The target is a DUF4325 domain-containing protein from Bacillaceae: MERVFVKDIINSKIAVSPEKGELLYRYLENAIHKRKKTTLSFLDVNDTTTAFLNKAIGNLYNHFSSDVLNQTLTIADMDNLDKYLLSKVITRAKLDIKTNENLTKNIDEVFENE

The starting antibody Fv, numbered sequentially along each chain: VH: QVQLQESGPGLVKPSETLSLTCTVSGFSPSDYGIHWVRQAPGKGLEWLGVIRVDGDKFYNTPFTSRLTISVDTSKNQFSLKLSSVTAADTAVYYCARREGFALGHWGQGTLVTVSS VL: EIVLTQSPDFQSVTPKEKVTITCRASQSVNNNLHWYQQKPDQSPKLLIKHASTLVSGIPSRFSGSGSGTDFTLTINSLEAEDAATYYCQQSSSVTRTFGQGTKLEIK

The two are predicted to dock like this:
């Protein structure tokens, strides 16, 4: 399990724009193709937006199954509002591709336990 | 480079509205939100609320009916209004910006006294 | 609301001694616990973020430890300029809260 930081991948603490989201997406896509178990940390990142999260994380659901993502990707160091935004992003992405998965399961499966 | 500066009236009468501004430089309100914190004389720090980069606002529970936080991006200014003030609202008021999840950049603070 | 309780409220200390201040959270905040120093008539100054990460420019005599509910700020060899009030603050919830403060004075 490798721990990587959003701020390092996008070379910024500002996780607002879809352009920065694309940088993160490309990194994660490569890691998931290799089945490299990855903990993605939002440490030191400011408030994020739906625009960033859709590009970076939501788009992964267009290219990988939930089972693959749950086995390879873990999200860490998000505050509760950012987690809530991410859960909405994941739910919407899944509605474009798959039937009926509940929001609580997706939140629990991607967040790091302490 | 990052600077925050609070300004306000100094003295406010009870029952009126306290209005403050926080002028920022070295960053854009489009990239960062602002937190407001106050400190009554001789007391500890009390978090009031935040306006986030996407415009969402969150207020500490005791202040939800009296507090309004806003931003004017074109002026690089954030604003706080606290209505129906009493002597208990006498405090130094700070604006602060995040460094990670912590508050790493603070203004000098501005004292507001509520007195007849 | 997450309540942070510091101990002690006040401590009179001798220079060069090791000082320990504790902060207990009413529920887990993981590592989202931060430490600030405030000198009279000054704004708070961030010392330690995320429980244990020393902020750039802060002397190495300061350190932080802990996770979950129990946290410690340590000053390994107290200097005279460290006389101040110290606050812990959590960012685990949207509603941030501070501890009540610990005042350090020099004997």
């Amino acid at each position: 399990m490798e721990r990587v930081f959003v701020k390092d991948i996008i070379n910024s603490k500002i996780a607002v724009s879809p352009e920065k989201g694309e940088l993160l997406y490309r990194y994660l896509e490569n890691a998931i193709h290799k089945r490299k178990k990855t903990t993605l940390s939002f440490l030191d990142v400011n408030d994020t937006t739906t625009a960033f999260l859709n590009k970076a994380i939501g788009n992964l659901y267009n290219h990988f199954s939930s089972d693959v993502l749950n086995q390879t990707l873990t999200i860490a160091d998000m505050d509760n509002l950012d987690k809530y935004l991410l859960s909405k992003v994941i739910t919407r992405a899944k509605l474009d591709i798959k039937t009926n998965e509940n929001l609580t399961k997706n939140i629990d499966e991607v967040f790091e336990n302490e | 480079q990052v600077q925050l500066q609070e300004s306000g009236p100094g003295l406010v009468k009870p029952s009126e509205t306290l209005s403050l501004t926080c002028t920022v430089s070295g960053f854009s309100p489009s990239d960062y939100g602002i937190h407001w914190v106050r400190q009554a004389p001789g007391k500890g720090l009390e978090w009031l609320g935040v306006i986030r980069v996407d415009g969402d606002k969150f207020y500490n529970t005791p202040f939800t009916s009296r507090l309004t936080i806003s931003v004017d991006t074109s002026k690089n200014q954030f604003s706080l209004k606290l209505s129906s003030v009493t002597a208990a609202d006498t405090a130094v008021y700070y604006c602060a910006r995040r460094e990670g999840f912590a508050l790493g950049h603070w203004g000098q603070g501005t004292l507001v006294t509520v007195s007849s | 609301e997450i309540v942070l309780t510091q101990s002690p409220d006040f401590q009179s200390v001798t220079p060069k001694e090791k000082v320990t201040i504790t902060c207990r959270a009413s529920q887990s905040v993981n590592n989202n616990l931060h430490w600030y120093q405030q000198k009279p008539d000054q704004s708070p100054k961030l010392l330690i973020k995320h429980a244990s990460t020393l902020v750039s420019g802060i002397p190495s005599r300061f350190s932080g430890s802990g996770s979950g509910t129990d946290f410690t700020l340590t000053i390994n060899s107290l200097e005279a300029e460290d006389a101040a009030t110290y606050y812990c603050q959590q960012s685990s919830s949207v509603t941030r809260t501070f501890g009540q403060g610990t005042k350090l004075e020099i004997k």

All structures and binding changes here are computed predictions, not measurements.

### Mutant 1: three loops

The substitutions are heavy-chain V53→A and light-chain N30→R/S91→T. The starting Fv cannot be placed reliably on the target, so the old contacts are unknown. This set is predicted to far outperform it and becomes the parent, the design carried forward.

Heavy-chain A53 rests against target D47 and hydrogen-bonds to it through its backbone. Light-chain R30 meets target E114, while light-chain T91 only grazes target N80. No single substitution can take the credit.

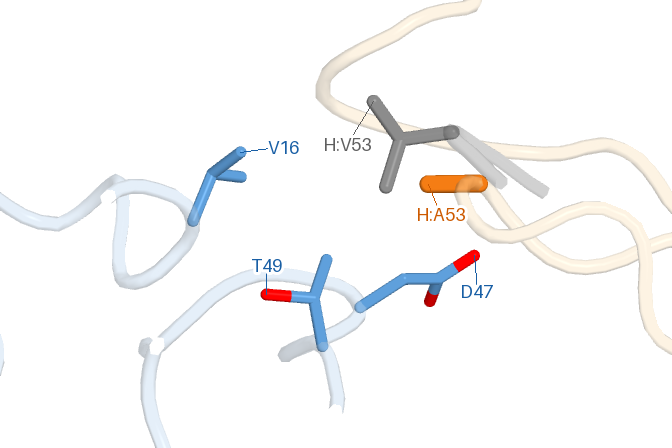
Heavy-chain V53→A near target V16, D47 and T49, with the old side chain gray, the new one orange and target residues blue. Throughout, dashed lines are the polar contacts of just the one model drawn; the discussion ignores those that don't recur across predictions.

### Mutant 2: heavy-chain R98→H

In CDR-H3, R98 forms salt bridges with target D47, D79 and D82. When R98→H is introduced, the modelled complex is weaker. Histidine merely touches D47, although heavy-chain R52 picks up a bridge to that residue. A shorter, mostly neutral side chain probably cannot satisfy this acidic cluster.

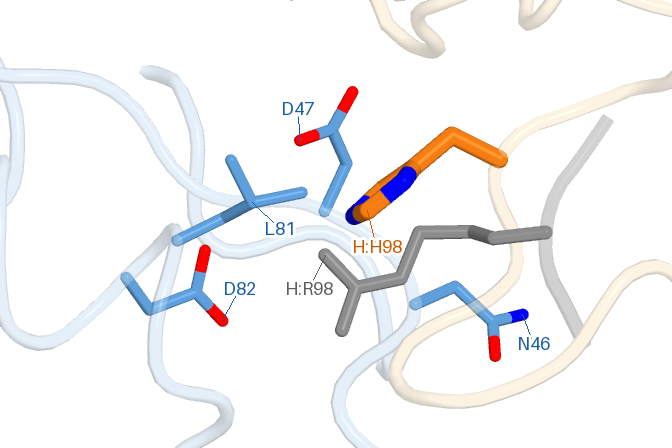
Heavy-chain R98→H near target N46, D47, L81 and D82, with the parent overlaid on the new pose.

### Mutant 3: light-chain R96→K

R96 in CDR-L3 pairs with target D79 and lies against L81. The R96→K mutant is a far weaker predicted binder than the parent, with no reliable pose. Since lysine keeps the charge, arginine's reach and flat, hydrogen-bonding guanidinium group likely matter.

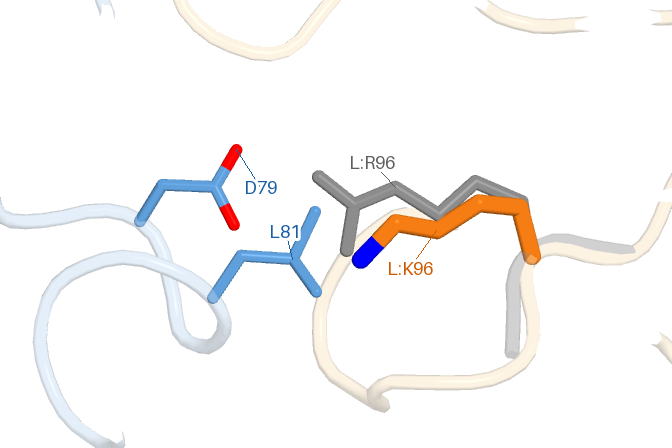
Light-chain R96→K, overlaid on the parent's pose, near target D79 and L81.

### Mutant 4: heavy-chain Y32→F

Y32 in CDR-H1 sits against target I14 and N46. Owing to Y32→F, the predicted complex weakens. The ring keeps those neighbours, but contacts shift nearby, and heavy-chain A53 lets go of target D47. The hydroxyl may help position the loops along this polar edge.

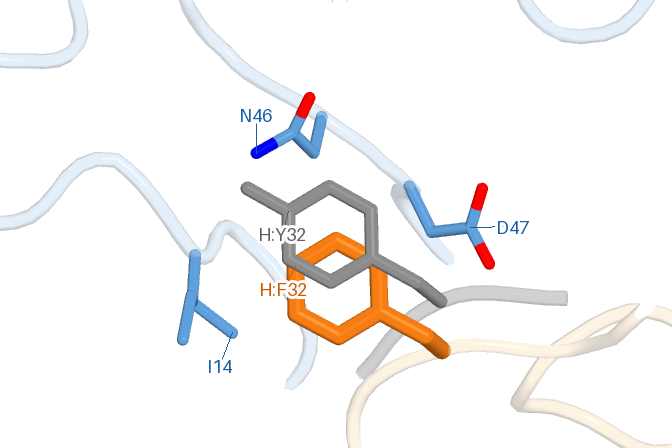
Heavy-chain Y32→F near target I14, N46 and D47.

### Mutant 5: heavy-chain D31→N/R98→Q

Heavy-chain D31 touches target I14 and bonds through its backbone to target N46, while heavy-chain R98 engages the acidic cluster. This pair of substitutions is predicted to fall far short of the parent and yields no dependable pose. Losing arginine's charge is a plausible cause, given mutant 2, but the effects are not separated.

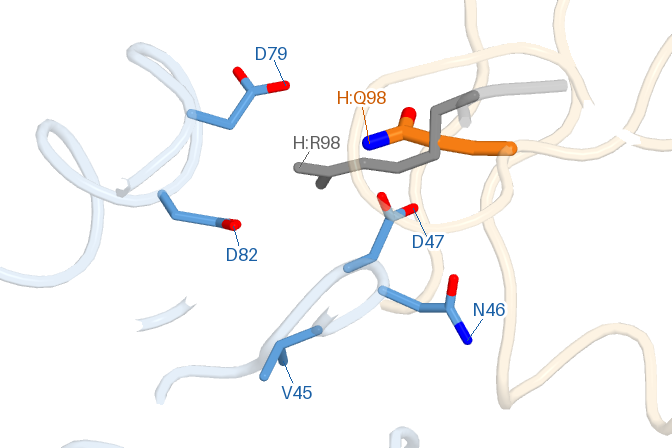
Heavy-chain R98→Q near target D47, D79 and D82.

### Mutant 6: heavy-chain G33→Y

The backbone of G33 in CDR-H1 hydrogen-bonds to target D47. With G33→Y, the computed complex is much weaker, and its geometry becomes uncertain. So close a backbone approach probably leaves no room for a ring.

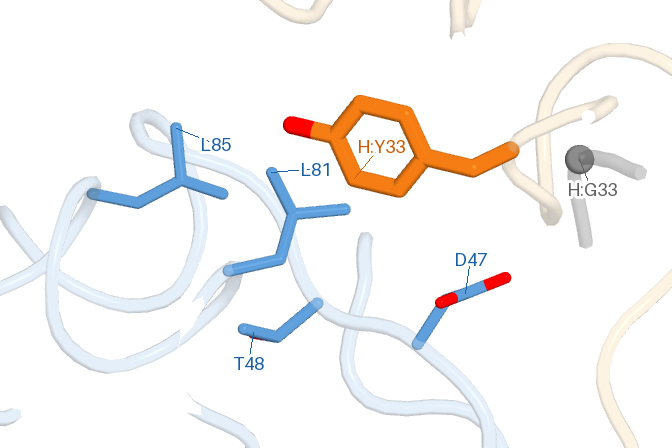
Heavy-chain G33→Y near target D47, T48, L81 and L85.

### Mutant 7: heavy-chain D31→F

The parent's D31 contacts target I14 and N46. The D31→F mutant is a weaker predicted binder. Phenylalanine reaches target I14 and V16, but the backbone bond to N46 disappears, as does heavy-chain A53's bond to target D47. The added hydrophobic contact apparently fails to repay the rearrangement.

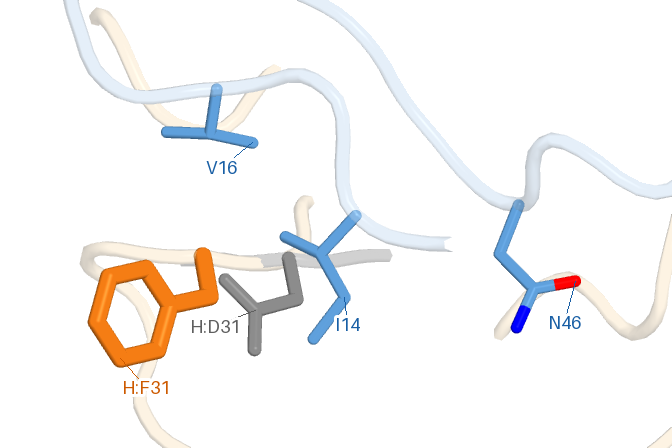
Heavy-chain D31→F near target I14, V16 and N46.

### Mutant 8: heavy-chain F101→K

F101 in CDR-H3 lies across target D77, M78 and D79. With F101→K, the predicted complex weakens sharply, leaving no trustworthy pose. Despite the aspartates, this stretch seems to prefer a broad nonpolar face to a flexible cation.

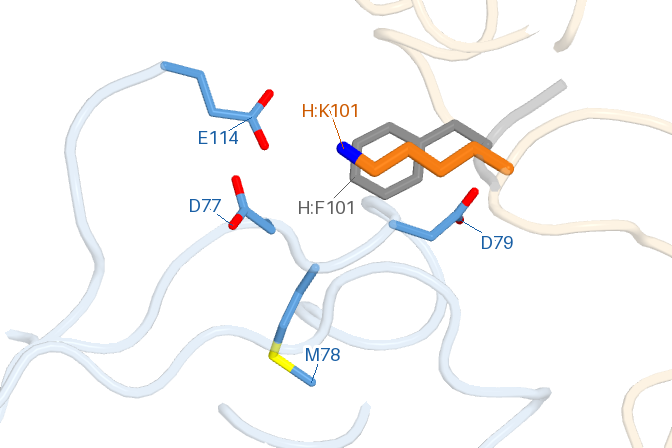
Heavy-chain F101→K near target D77, M78, D79 and E114.

### Mutant 9: heavy-chain R52→F

R52 in CDR-H2 bonds to the target's T48 backbone, touches L81 and forms a salt bridge with D82. R52→F is predicted to outperform the parent and is kept.

The ring settles against target L81 and L85, and heavy-chain D54 gains contacts with target T49 and T50, although backbone bonds from heavy-chain D31 and A53 are lost. Covering these helical leucines is probably worth more than the polar contacts given up.

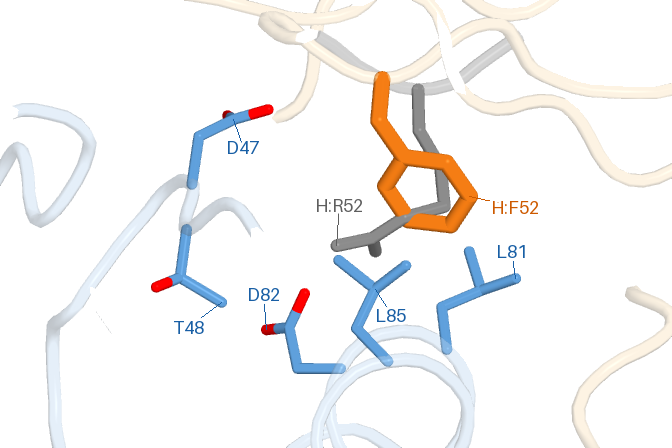
Heavy-chain R52→F near target T48, L81, D82 and L85.

### Mutant 10: heavy-chain D54→Q

D54 in CDR-H2 touches target T49 and hydrogen-bonds to T50's backbone and side chain. When D54→Q is introduced, the modelled complex is weaker. Glutamine contacts target V16, T49 and A51 without those bonds. A short carboxylate likely fits the start of this helix better.

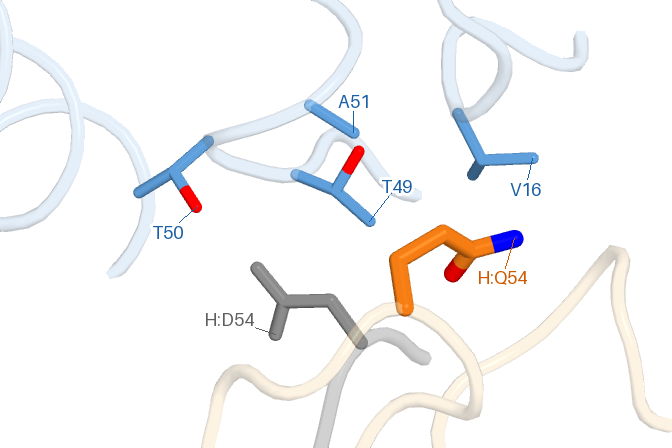
Heavy-chain D54→Q near target V16, T49, T50 and A51.

### Mutant 11: heavy-chain F101→Y/light-chain S92→N

Heavy-chain F101 now covers target M78 and D79, and the light-chain S92 backbone bonds to target N80. The double mutant is a weaker predicted binder than the parent. Tyrosine bonds to the target backbone at D77 and D79 but leaves M78, while asparagine keeps the N80 bond. Light-chain R30 also approaches the like-charged target K83. Either substitution could be responsible.

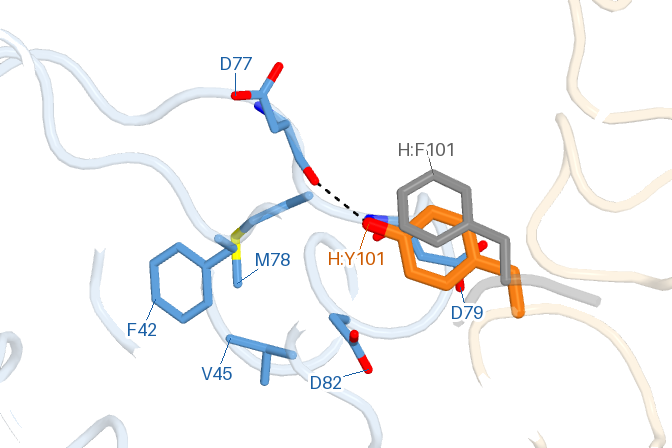
Heavy-chain F101→Y near target D77, M78 and D79.

### Mutant 12: heavy-chain F58→V

F58 in CDR-H2 leans on target Y84. Owing to F58→V, the predicted complex strengthens, making this the new parent. Valine touches both target L81 and Y84. Heavy-chain A53, D54 and D56 gain contacts with target V16, A51 and T50, respectively, though D54 loses its bond to T50's side chain. The smaller residue may let the loop seat better.

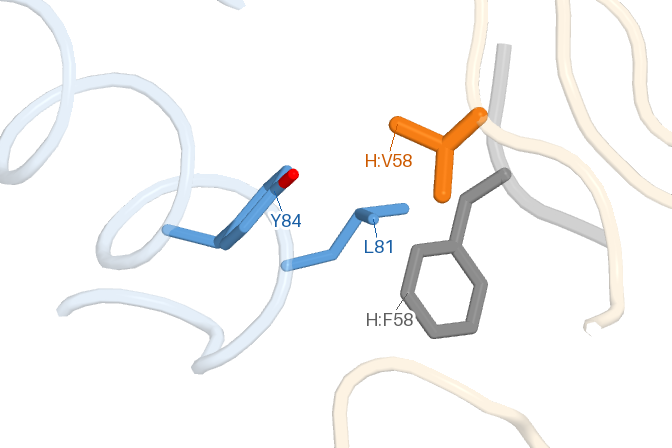
Heavy-chain F58→V near target L81 and Y84.

### Mutant 13: light-chain S92→Y

S92 in CDR-L3 holds target N80 through its backbone. S92→Y roughly matches the parent in predicted binding and is not kept. The bond persists, presumably because it depends little on the side chain.

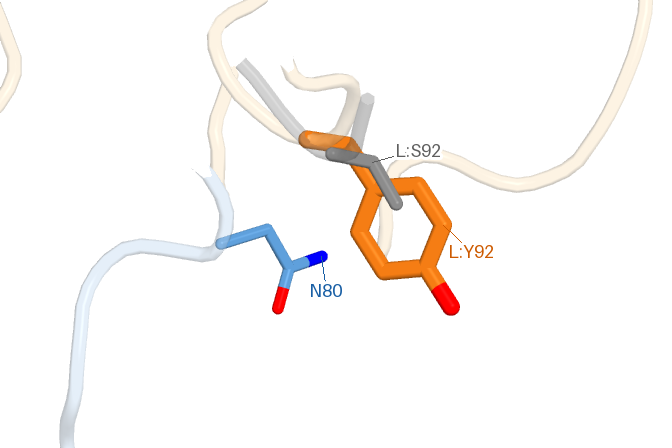
Light-chain S92→Y near target N80.

### Mutant 14: heavy-chain F52→W/F101→M

The parent's F52 covers target L81 and L85, and its F101 covers target M78 and D79. With both replaced, the computed complex is far weaker. Tryptophan keeps the leucines and bonds to target D47 and T48, but heavy-chain A53 and D54 lose contacts, and methionine misses M78. Crowding in CDR-H2, poorer CDR-H3 packing or both may contribute.

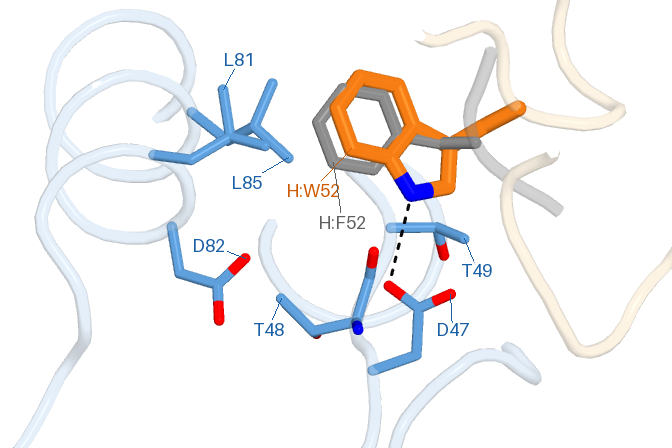
Heavy-chain F52→W near target D47, T48, T49, L81 and L85.

### Mutant 15: heavy-chain E99→D/F101→V

In CDR-H3, E99 has no persistent target contact, while F101 rests on target M78 and D79. This mutant is a weaker predicted binder than the parent. Valine retains only D79, and heavy-chain R98 loses its bonds to target N46 and D47. Either shortened side chain could be reshaping the loop.

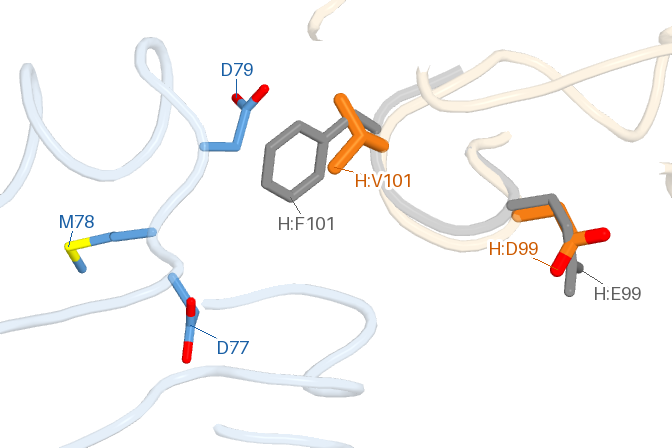
Heavy-chain E99→D/F101→V with target D77, M78 and D79.

### Mutant 16: heavy-chain F101→Y

This time the ring over target M78 and D79 changes alone. With F101→Y, the predicted complex weakens. Tyrosine keeps that packing and bonds to the target backbone at D77 and D79, while heavy-chain D56 loses its salt bridge to target K88. Stripping water from the hydroxyl may cost more than the new bonds return.

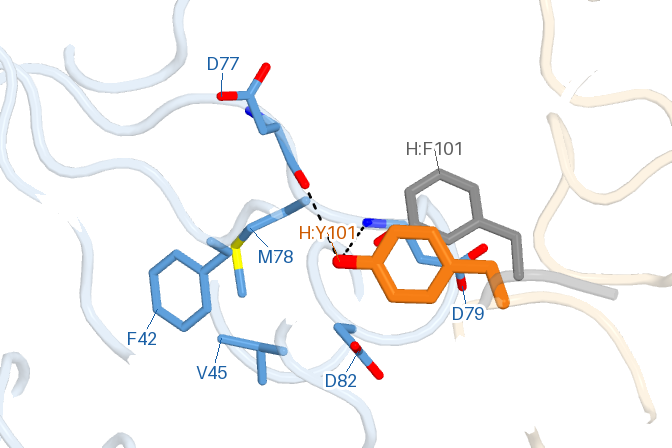
Heavy-chain F101→Y near target D77, M78, D79 and D82.

### Mutant 17: heavy-chain L103→F/light-chain S92→N

Heavy-chain L103 in CDR-H3 makes no lasting target contact, and light-chain S92 bonds to target N80. This pair of substitutions is predicted to outperform the parent and is kept. Phenylalanine also lacks a stable target partner, and asparagine makes the same backbone bond. The contacts do not explain the gain, and neither substitution is tested alone.

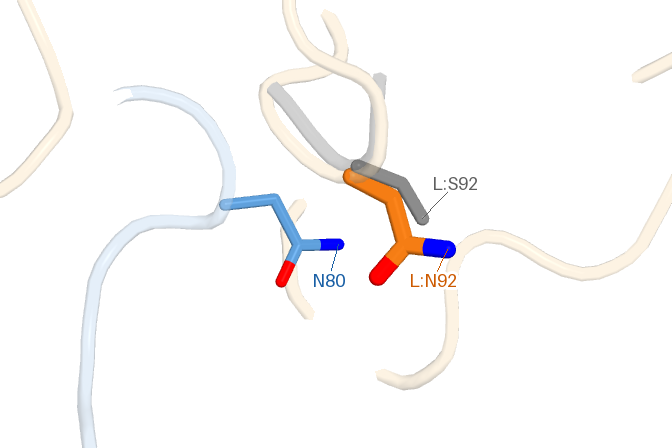
Light-chain S92→N near target N80.

### What the predictions favor

Mutant 17 is the best design overall: VH: QVQLQESGPGLVKPSETLSLTCTVSGFSPSDYGIHWVRQAPGKGLEWLGVIFADGDKVYNTPFTSRLTISVDTSKNQFSLKLSSVTAADTAVYYCARREGFAFGHWGQGTLVTVSS VL: EIVLTQSPDFQSVTPKEKVTITCRASQSVRNNLHWYQQKPDQSPKLLIKHASTLVSGIPSRFSGSGSGTDFTLTINSLEAEDAATYYCQQTNSVTRTFGQGTKLEIK

It carries heavy-chain R52→F/V53→A/F58→V/L103→F and light-chain N30→R/S91→T/S92→N. Its interface is confidently modelled, and its predicted binding is far better than that of the starting Fv.

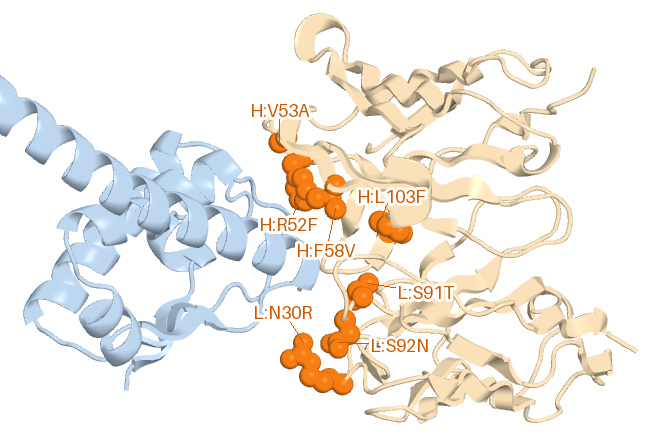
The final complex, with the target pale blue, the binder pale orange and side chains changed from the start as orange spheres.

The predictions favor arginines at heavy-chain 98, facing target D47, D79 and D82, and at light-chain 96, facing D79. Around them, they favor nonpolar heavy-chain residues of fitting size: F52 on target L81 and L85, V58 on target L81 and Y84, and F101 on target M78 and D79. Along the polar edge, they prefer heavy-chain D31, Y32 and a tiny G33 beside target I14, N46 and D47, with the short, acidic heavy-chain D54 at the backbone of target T50 and A51.

They disfavor replacing either arginine, adding bulk at heavy-chain 33, and putting a charge or hydroxyl at heavy-chain 101, even where that adds hydrogen bonds.